# Fitting a helical minibinder to a restriction endonuclease S subunit

A long, largely hydrophobic surface poses a problem of fit: a binder must bury nonpolar side chains along its length while accommodating the polar groups at its margins. The target here, restriction endonuclease subunit S from Eubacteriales (possibly a single domain of it), presented such a surface, built from helices and flanked by an N-terminal loop. Every structure, and every gain, loss or absence of change described here, was a computational estimate rather than a measurement.

Target sequence: MFFSTSIAEKCDTGTFSQLIKETVGGDWGQEQPKGNYTSKVTCIRGTDIPALNLGSISAAPTRYILPKNLSSKRISADNIVVEISGGSPVQATGRVALIPDAVLAHHKEELICSNFCRVMNVRSEYLYFFFQYWTYLYRNGVMFNYENSSTGLKNFNFAAFVSEEKIQIPPIDIAKRFNAMLEPIYKEIFSVGFEIEKLGAARELLLPHLMLHDFSSR

Starting binder: SFAERFAELRDRGERIPRTSGRMSSRERARAYVELIDDIFEFALESSGGNIFRFFYYLFFFLDFFRRRLR

Structure prediction before any mutation:
């Protein structure tokens, strides 16, 4: 049987912090190149996360940041972006997007996140397990327990969540098998999302032309 | 029940079109993501804390779903 081999009857109880190698904060920069703000980037906001999980980055704005901030904050393959400020009474902060190599290869500009997000670099063997378990907890309202209210915005208590929320951590070989199963599925999802971006871009280019053409010949 | 939820997930996976037509590309992408999320939740909740059962259900459905995607 596929699972008849000796997997421990209870998994190791642990926390997300055990699986995180590093985190990096965001940068918002300038809307236009100005002075030393010469590094052109696409800046992922918390509001961009839902579309990113469907393979679309087209709404994320272009910004200009200091070159030193690009070198320290650029998003690498298989990083995860988490929203740490934002949300609403009915939508928790703490949602995540996975940035696989396919997204970086498809998108020509360097990526960073905004100051309202962070980038997580997780142990590669646990990438898809981490992402799916985090998403499960988010969907089930767990992040509401880790929010600090302030004027106008909710802040996700990232440090508390990753260090205190108990999760079931599988053996490394199981985590690797999970990656092997999910990686091709997400490649297909992102392939569909890239087609959505192409169709959206074509529509944006055509719409003004169609409106002008229709009325100019009357 | 367990049996009803199991069948629902399997039937949803079978009903997602492989190409656009009855369902737009965006609707298909959303349906895939939601199905993955629901499979993970079902497997975790149905495991009763048993990691063997969790990954058995999880891999069963993900393998079924992966074959649908090609």
């Amino acid at each position: 049987m596929f699972f008849s081999t000796s997997i421990a009857e209870k998994c190791d109880t642990g926390t997300f912090s055990q699986l995180i190698k590093e985190t990096v904060g965001g940068d918002w920069g300038q809307e236009q190149p100005k002075g030393n703000y010469t590094s052109k980037v696409t800046c992922i906001r918390g509001t961009d996360i839902p579309a990113l999980n469907l393979g679309s980055i087209s709404a994320a704005p272009t910004r200009y940041i200091l070159p030193k901030n690009l070198s320290s904050k650029r998003i690498s393959a298989d990083n995860i972006v988490v929203e740490i400020s934002g949300g609403s009474p009915v939508q928790a902060t703490g949602r995540v997007a996975l940035i696989p190599d396919a997204v970086l290869a498809h998108h020509k500009e360097e990526l960073i996140c905004s100051n309202f997000c962070r980038v997580m670099n997780v142990r590669s063997e646990y990438l898809y397990f981490f992402f799916q378990y985090w998403t499960y907890l988010y969907r089930n309202g767990v992040m509401f327990n880790y929010e600090n209210s302030s004027t106008g915005l909710k802040n996700f208590n990232f440090a508390a969540f990753v260090s205190e929320e108990k999760i079931q951590i599988p053996p490394i070989d199981i985590a690797k098998r999970f990656n092997a199963m999910l990686e091709p599925i997400y490649k297909e999802i992102f392939s569909v999302g890239f087609e959505i971006e192409k169709l959206g871009a074509a529509r944006e280019l055509l719409l003004p032309h169609l409106m002008l053409h229709d009325f100019s010949s009357r | 029940s367990f049996a009803e939820r199991f069948a629902e997930l399997r039937d949803r996976g079978e009903r997602i079109p492989r190409t656009s037509g009855r369902m737009s590309s965006r609707e298909r992408a959303r349906a895939y993501v939601e199905l993955i999320d629901d499979i993970f939740e079902f497997a975790l909740e149905s495991s009763g804390g048993n990691i063997f059962r969790f990954f058995y259900y999880l891999f069963f459905f993900l393998d079924f779903f992966r074959r649908r995607l090609r």

The 70-residue minibinder met the target mainly through its second and third helices. Each mutant carried swaps in the binder and was built from, and compared with, the current lead, initially the starting design.

## 1. Ala29→Val/Tyr56→Asp

Ala29, in helix 2, grazed the target's Leu54 and Val192, while Tyr56, in helix 3, rested on its Phe3. The double swap was predicted not to alter binding appreciably, and was not kept. Valine made fuller contact with both neighbours, and aspartate still reached Phe3. Either both swaps mattered little, or added nonpolar contact offset the loss of an aromatic ring.

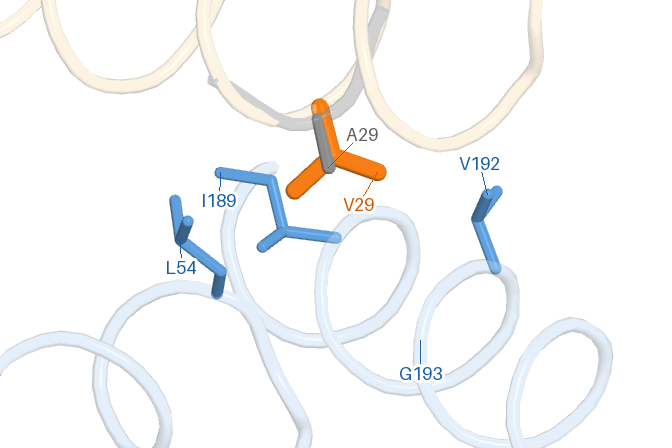
Ala29→Val near the target's Leu54, Ile189 and Val192, with the old side chain gray, the new one orange and target residues blue. Dashes in these pictures mark polar contacts in a single prediction; the text follows the consensus of the predictions, so the two can differ.

## 2. Phe40→Leu/Ile51→Tyr/Phe52→Leu

Phe40, in helix 2, lay among the target's Gln132, Tyr133, Tyr136 and Phe178. At the start of helix 3, Ile51 touched the target's Cys11 and Pro170, and Phe52 its Phe3 and Ser4. Predicted binding was greatly diminished by these swaps. The mutant could not be placed reliably on the target. Removing two rings and enlarging position 51 may have spoiled the fit, but the effects could not be separated.

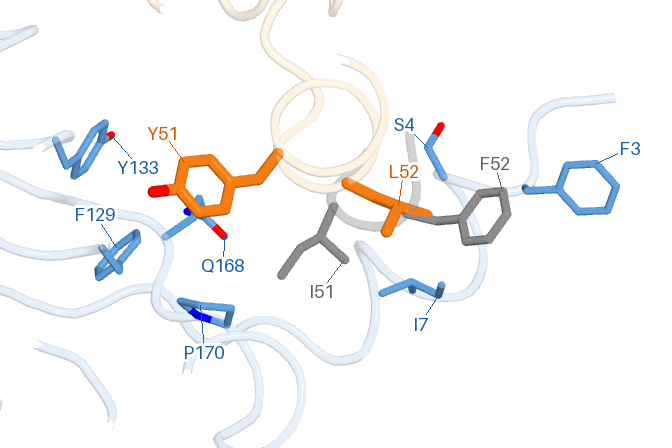
Ile51→Tyr and Phe52→Leu, with the target's Phe3, Ser4, Phe129 and Pro170.

## 3. Arg30→Ser/Leu44→Ser

Both positions lay in helix 2, Arg30 against the target's Leu54 and Leu44 against its Tyr136. This mutant seemed, in the model, to bind less strongly than the current lead. Its position on the target was uncertain. Serine offers little nonpolar surface and favours helices less than either original residue, so lost contact and a less stable helix were both plausible causes.

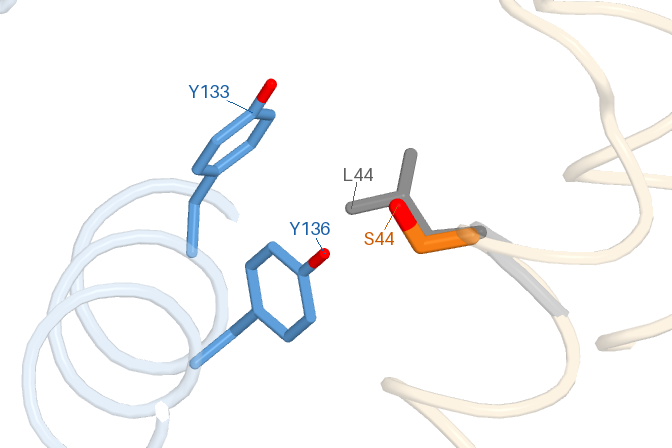
Leu44→Ser, laid onto the earlier design's pose, beside the target's Tyr133 and Tyr136.

## 4. Ile51→Ala/Phe54→Leu

Ile51 met the target's Cys11 and Pro170, and the binder's Phe54, also in helix 3, brushed the target's Phe129. Together the swaps boosted predicted binding greatly, and the mutant became the current lead.

Ala51 now sat against the target's Pro171, while the binder's Leu54 only skimmed Cys11 and Phe129. Nearby, the binder's Gly49 formed a backbone-to-backbone hydrogen bond with Cys11, and its Phe40 gained contact with Phe129. The binder's Phe55 left Phe129 and Pro170 for the target's Arg177. The smaller pair apparently let this end of the binder reseat, although neither swap could be credited alone.

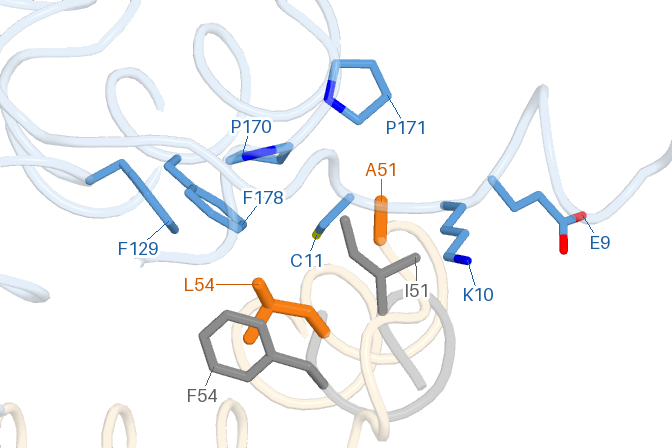
Ile51→Ala and Phe54→Leu, with the target's Cys11, Phe129, Pro170 and Pro171.

## 5. Phe40→Met/Leu54→Trp/Phe55→Ile

Phe40 now contacted the target's Phe129, Gln132, Tyr133 and Tyr136. The binder's Leu54 lay at the fringe of the interface, and Phe55 touched the target's Ile174, Arg177 and Met181. Computed binding was sharply reduced. No dependable bound arrangement emerged. Methionine lacks the flat face that suits an aromatic pocket, and tryptophan may have crowded a position whose earlier trimming had accompanied a gain.

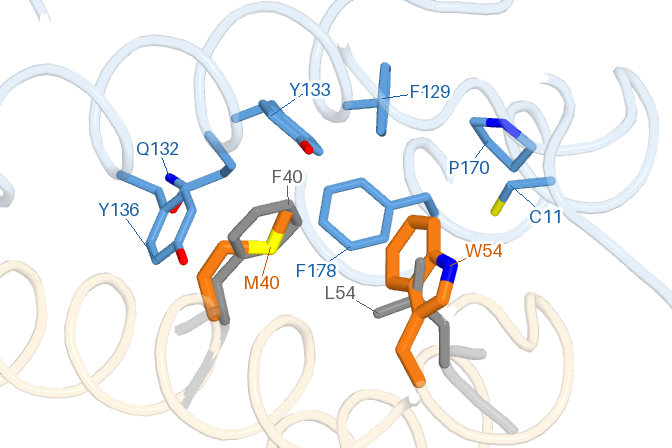
Phe40→Met and Leu54→Trp, with the target's Cys11, Phe129, Tyr133 and Tyr136.

## 6. Phe40→Tyr/Phe52→Arg

Phe40 occupied its aromatic pocket, and Phe52 in this lead leaned on the target's Ile174. The mutant was expected to bind far less strongly than the current lead. The model did not settle on a placement. Tyrosine kept the ring but added a hydroxyl that may have lacked room or a partner, while arginine brought charge to a nonpolar contact. Either could have been responsible.

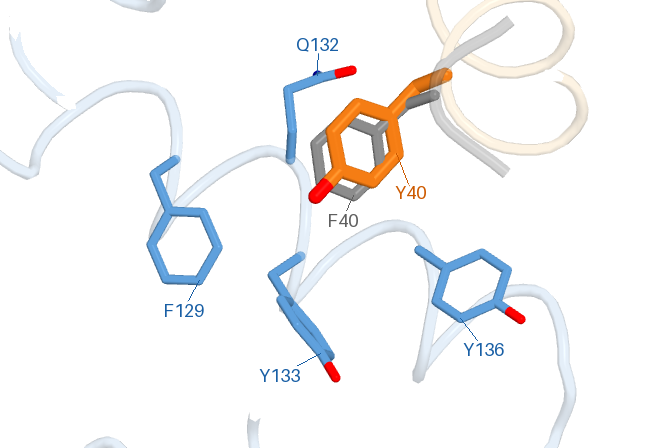
Phe40→Tyr among the target's Phe129, Gln132, Tyr133 and Tyr136.

## 7. Glu45→Val

Glu45, late in helix 2, lay against the target's Tyr136 and hydrogen-bonded to it. This single swap left predicted binding essentially unaltered, and the lead was retained. Valine made only glancing contact with Tyr136, and the binder's Glu41 lost its salt bridge to the target's Arg139. Meanwhile the binder's Leu62 reached the target's Phe178, and Arg66 its Pro184. The polar links were probably worth little net, as is common where water competes, or the new contacts compensated.

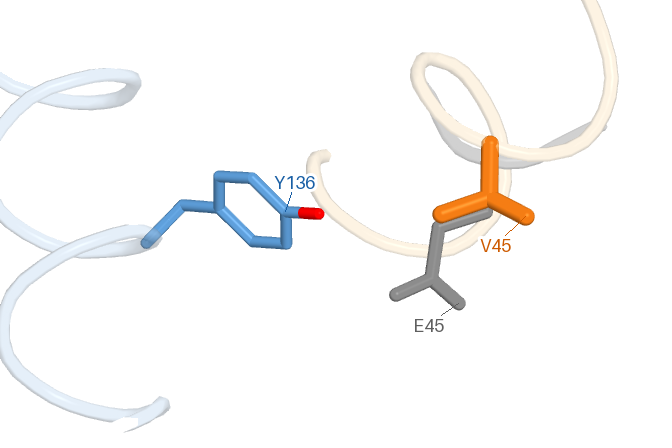
Glu45→Val beside the target's Tyr136.

## 8. Arg26→Pro/Phe40→Val

Arg26, early in helix 2, touched the target's Ile196, far along the interface from Phe40 and its pocket. Binding was predicted to be much diminished. Proline still met Ile196, but valine retained only Gln132 and lost the surrounding aromatic rings. The binder's Ser25 also left Ile196, and its Glu45 lost the hydrogen bond to Tyr136. An underfilled pocket was a likely cause, though proline may also have disturbed the helix.

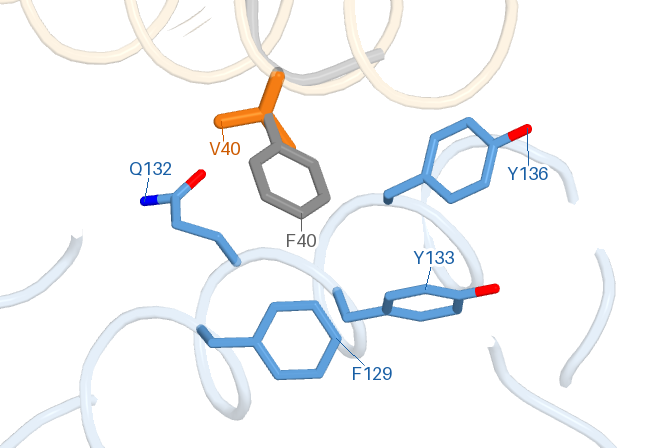
Phe40→Val, with the target's Phe129, Gln132, Tyr133 and Tyr136.

## 9. Phe40→Ile/Phe52→Leu

The two rings, one in the aromatic pocket and one on the target's Ile174, were exchanged for branched aliphatic groups. In the model, the mutant appeared to bind much less strongly than the current lead. It had no trustworthy docked position. Since both replacements were nonpolar, hydrophobicity alone seemed insufficient, and size or flatness probably mattered at one or both positions.

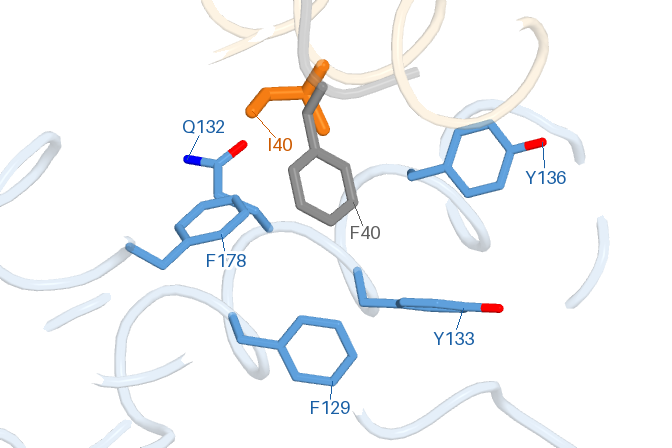
Phe40→Ile, with the target's Phe129, Tyr133, Tyr136 and Phe178.

## 10. Ala29→Glu/Glu34→Asn/Ala51→Glu

In helix 2, Ala29 lightly touched the target's Leu54, Ile189 and Val192, and Glu34 just reached its Arg139. Ala51 rested on the target's Pro171. The combination was computed to impair binding severely. The resulting complex was too uncertain to read for contacts. Carboxylates beside nonpolar residues at positions 29 and 51 would be costly to strip of water, which may explain the loss.

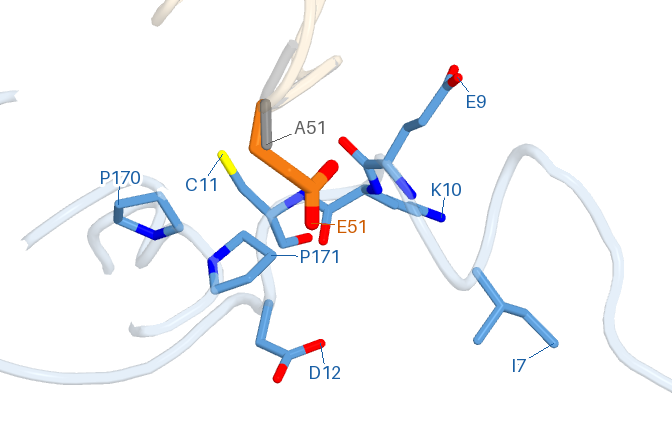
Ala51→Glu, laid onto the earlier design's pose, near the target's Glu9, Lys10, Cys11 and Pro171.

## 11. Glu41→His/Ala51→Arg/Phe59→Trp

Glu41, in helix 2, lay on the target's Tyr136, formed a salt bridge with its Arg139 and hydrogen-bonded to its Asn140. Ala51 touched the target's Pro171, and Phe59, midway along helix 3, its Met181. Predicted binding fell steeply with these swaps. No reliable placement was found. Charge at position 51, extra bulk at 59 and altered chemistry at 41 were all possible contributors.

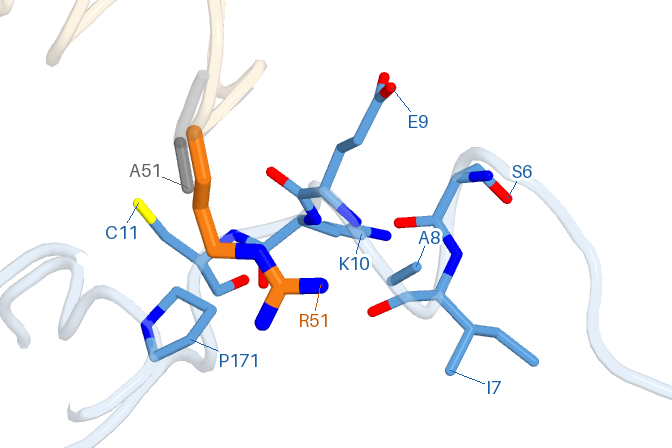
Ala51→Arg, laid onto the earlier design's pose, near the target's Glu9, Lys10, Cys11 and Pro171.

## 12. Ala51→Met

The methyl group of Ala51 rested on the target's Pro171. The methionine mutant was predicted to bind far more strongly than the current lead, and replaced it.

Met51 kept Pro171 and extended along the target's Glu9, Lys10 and Cys11. The binder's Phe55 returned to the target's Phe129 and Pro170, leaving Arg177 and Met181, and the binder's Arg28 reached the target's Val192. The Gly49 backbone hydrogen bond was lost. This isolated swap suggested that the site could take a long side chain if it was flexible, unbranched and uncharged.

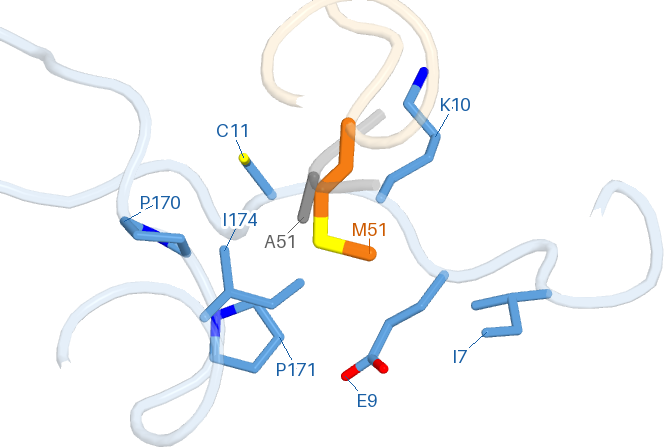
Ala51→Met, with the target's Glu9, Lys10, Cys11 and Pro171.

## 13. Arg26→Met/Glu41→Gln/Arg66→Gln

Arg26 grazed the target's Ile196, while Glu41 lay on its Tyr136 and paired with its Arg139. Arg66, late in helix 3, ran along the target's Met181 and Ile185. The three swaps strongly impaired modelled binding.

Met26 turned to the target's Leu54, and Gln41 kept Tyr136 but exchanged the salt bridge for a hydrogen bond to Asn140. Gln66 met the target's Pro184 and hydrogen-bonded to its Ala180 backbone. The binder's Arg28 and Ala29 lost contacts with the target's Val192 and Leu54, and the Glu45 hydrogen bond disappeared. The new interactions apparently did not repay these scattered losses.

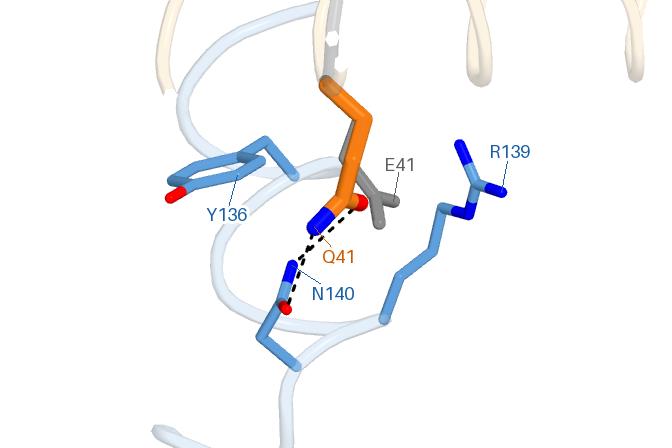
Glu41→Gln beside the target's Tyr136, Arg139 and Asn140.

## 14. Glu41→Ala/Met51→Ala/Phe55→Ala

Glu41 engaged the target's Tyr136 and Arg139, Met51 spanned its Glu9 to Cys11 and Pro171, and Phe55 contacted its Phe129, Pro170, Ile174 and Phe178. Predicted binding was enhanced by the three alanines, and this mutant became the current lead.

Ala41 kept Tyr136 without the salt bridge, and Ala55 touched the target's Phe3 and Ile174. Ala51 lay against Glu9 and Pro171 and formed a backbone-to-backbone hydrogen bond with Glu9. The binder's Gly49 regained its bond to Cys11, Asn50 hydrogen-bonded to the backbone of the target's Ile7, and Phe52 met that same residue. Reduced bulk plausibly let the target's N-terminal loop lie closer. Because methionine had outperformed alanine at position 51 while Phe55 was present, the gain probably depended on the accompanying swaps.

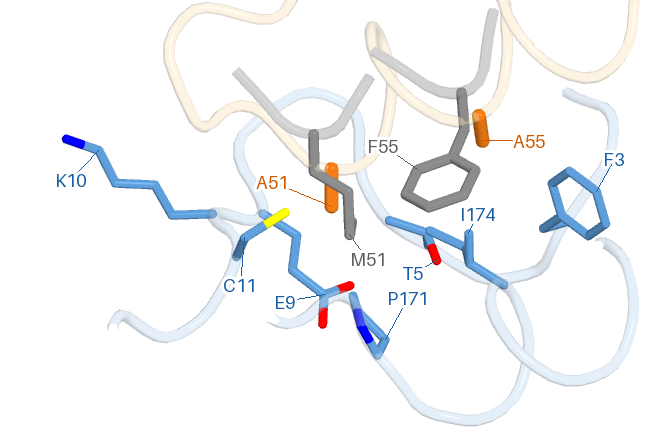
Met51→Ala and Phe55→Ala, with the target's Phe3, Glu9, Cys11, Pro171 and Ile174.

## 15. Ser25→Val/Arg66→Phe

Ser25, early in helix 2, hydrogen-bonded to the target's Glu195 and touched its Ile196, while Arg66 lay on its Ile185. The mutant seemed, by computation, to bind less strongly than the current lead.

Valine held no lasting contact, and the binder's Arg28 lost its salt bridge to Glu195. Phe66 kept Ile185, and the binder's Arg70 reached Pro184 and Ile185, but Asn50 and Phe52 lost the target's Ile7. Removing the serine hydroxyl may have loosened one end of the interface; the distant losses had no evident explanation.

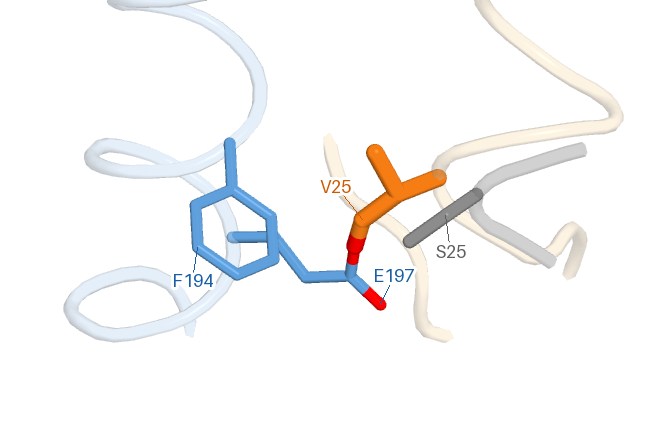
Ser25→Val, with the old binder laid onto the new pose, near the target's Phe194 and Glu197.

## 16. Leu44→Val/Phe52→Tyr

Leu44 rested on the target's Tyr133 and Tyr136, and Phe52 on its Met1 and Ile7. The pair was predicted to impair binding, and was not kept.

Valine retained both tyrosines, but Tyr52 left its nonpolar partners and merely brushed the target's Glu9. The Asn50 hydrogen bond to Ile7 was lost, as were the links from Arg28 to the target's Glu195 and from Ala29 to its Leu54, although Arg26 gained Ile196. The added hydroxyl may have unsettled the loop contact, but valine's poorer helix propensity could also have contributed.

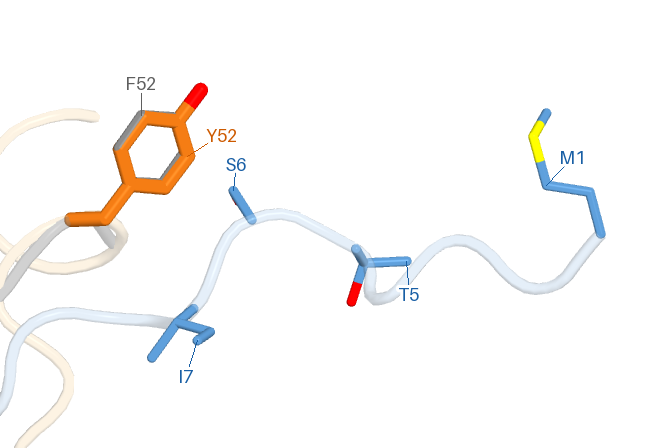
Phe52→Tyr, with the target's Met1, Thr5, Ser6 and Ile7.

## What the target asked of a binder

The best design was mutant 14, which differed from the start by Glu41→Ala/Ile51→Ala/Phe54→Leu/Phe55→Ala. Its interface was modelled with confidence, and its predicted binding was far stronger than that of the starting design.

Final binder: SFAERFAELRDRGERIPRTSGRMSSRERARAYVELIDDIFAFALESSGGNAFRLAYYLFFFLDFFRRRLR

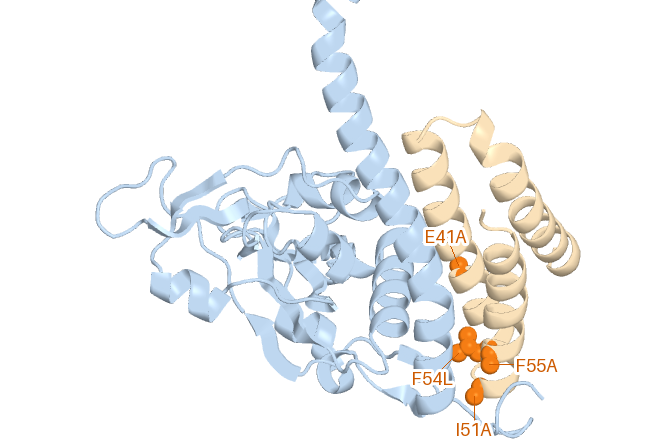
The final complex, with the target pale blue, the binder pale orange and the side chains that differ from the start shown as orange spheres.

The predictions favoured a nonpolar core, with the binder's Phe40 among the target's Phe129, Tyr133, Tyr136 and Phe178. Every mutant that replaced it fared far worse, although each carried other swaps. The binder's Val33, Ile36, Leu44, Leu58, Phe59 and Leu62 extended this core along the target's helices.

Beside the target's N-terminal loop, the predictions favoured phenylalanine at binder position 52, leucine at 54, and an uncharged, unbranched residue at 51: methionine alongside Phe55, or alanine together with Ala41 and Ala55. The latter arrangement let binder residues 49 to 51 hydrogen-bond to the loop's backbone. At the opposite end, Ser25 and Arg28 supplied polar partners for the target's Glu195, whereas the Glu41 salt bridge and the Glu45 hydrogen bond each appeared dispensable.

On the evidence of combined swaps, the predictions disfavoured replacing Phe40 or Phe52, placing charge or a large ring at 51, enlarging 54 to tryptophan, and shortening Leu44.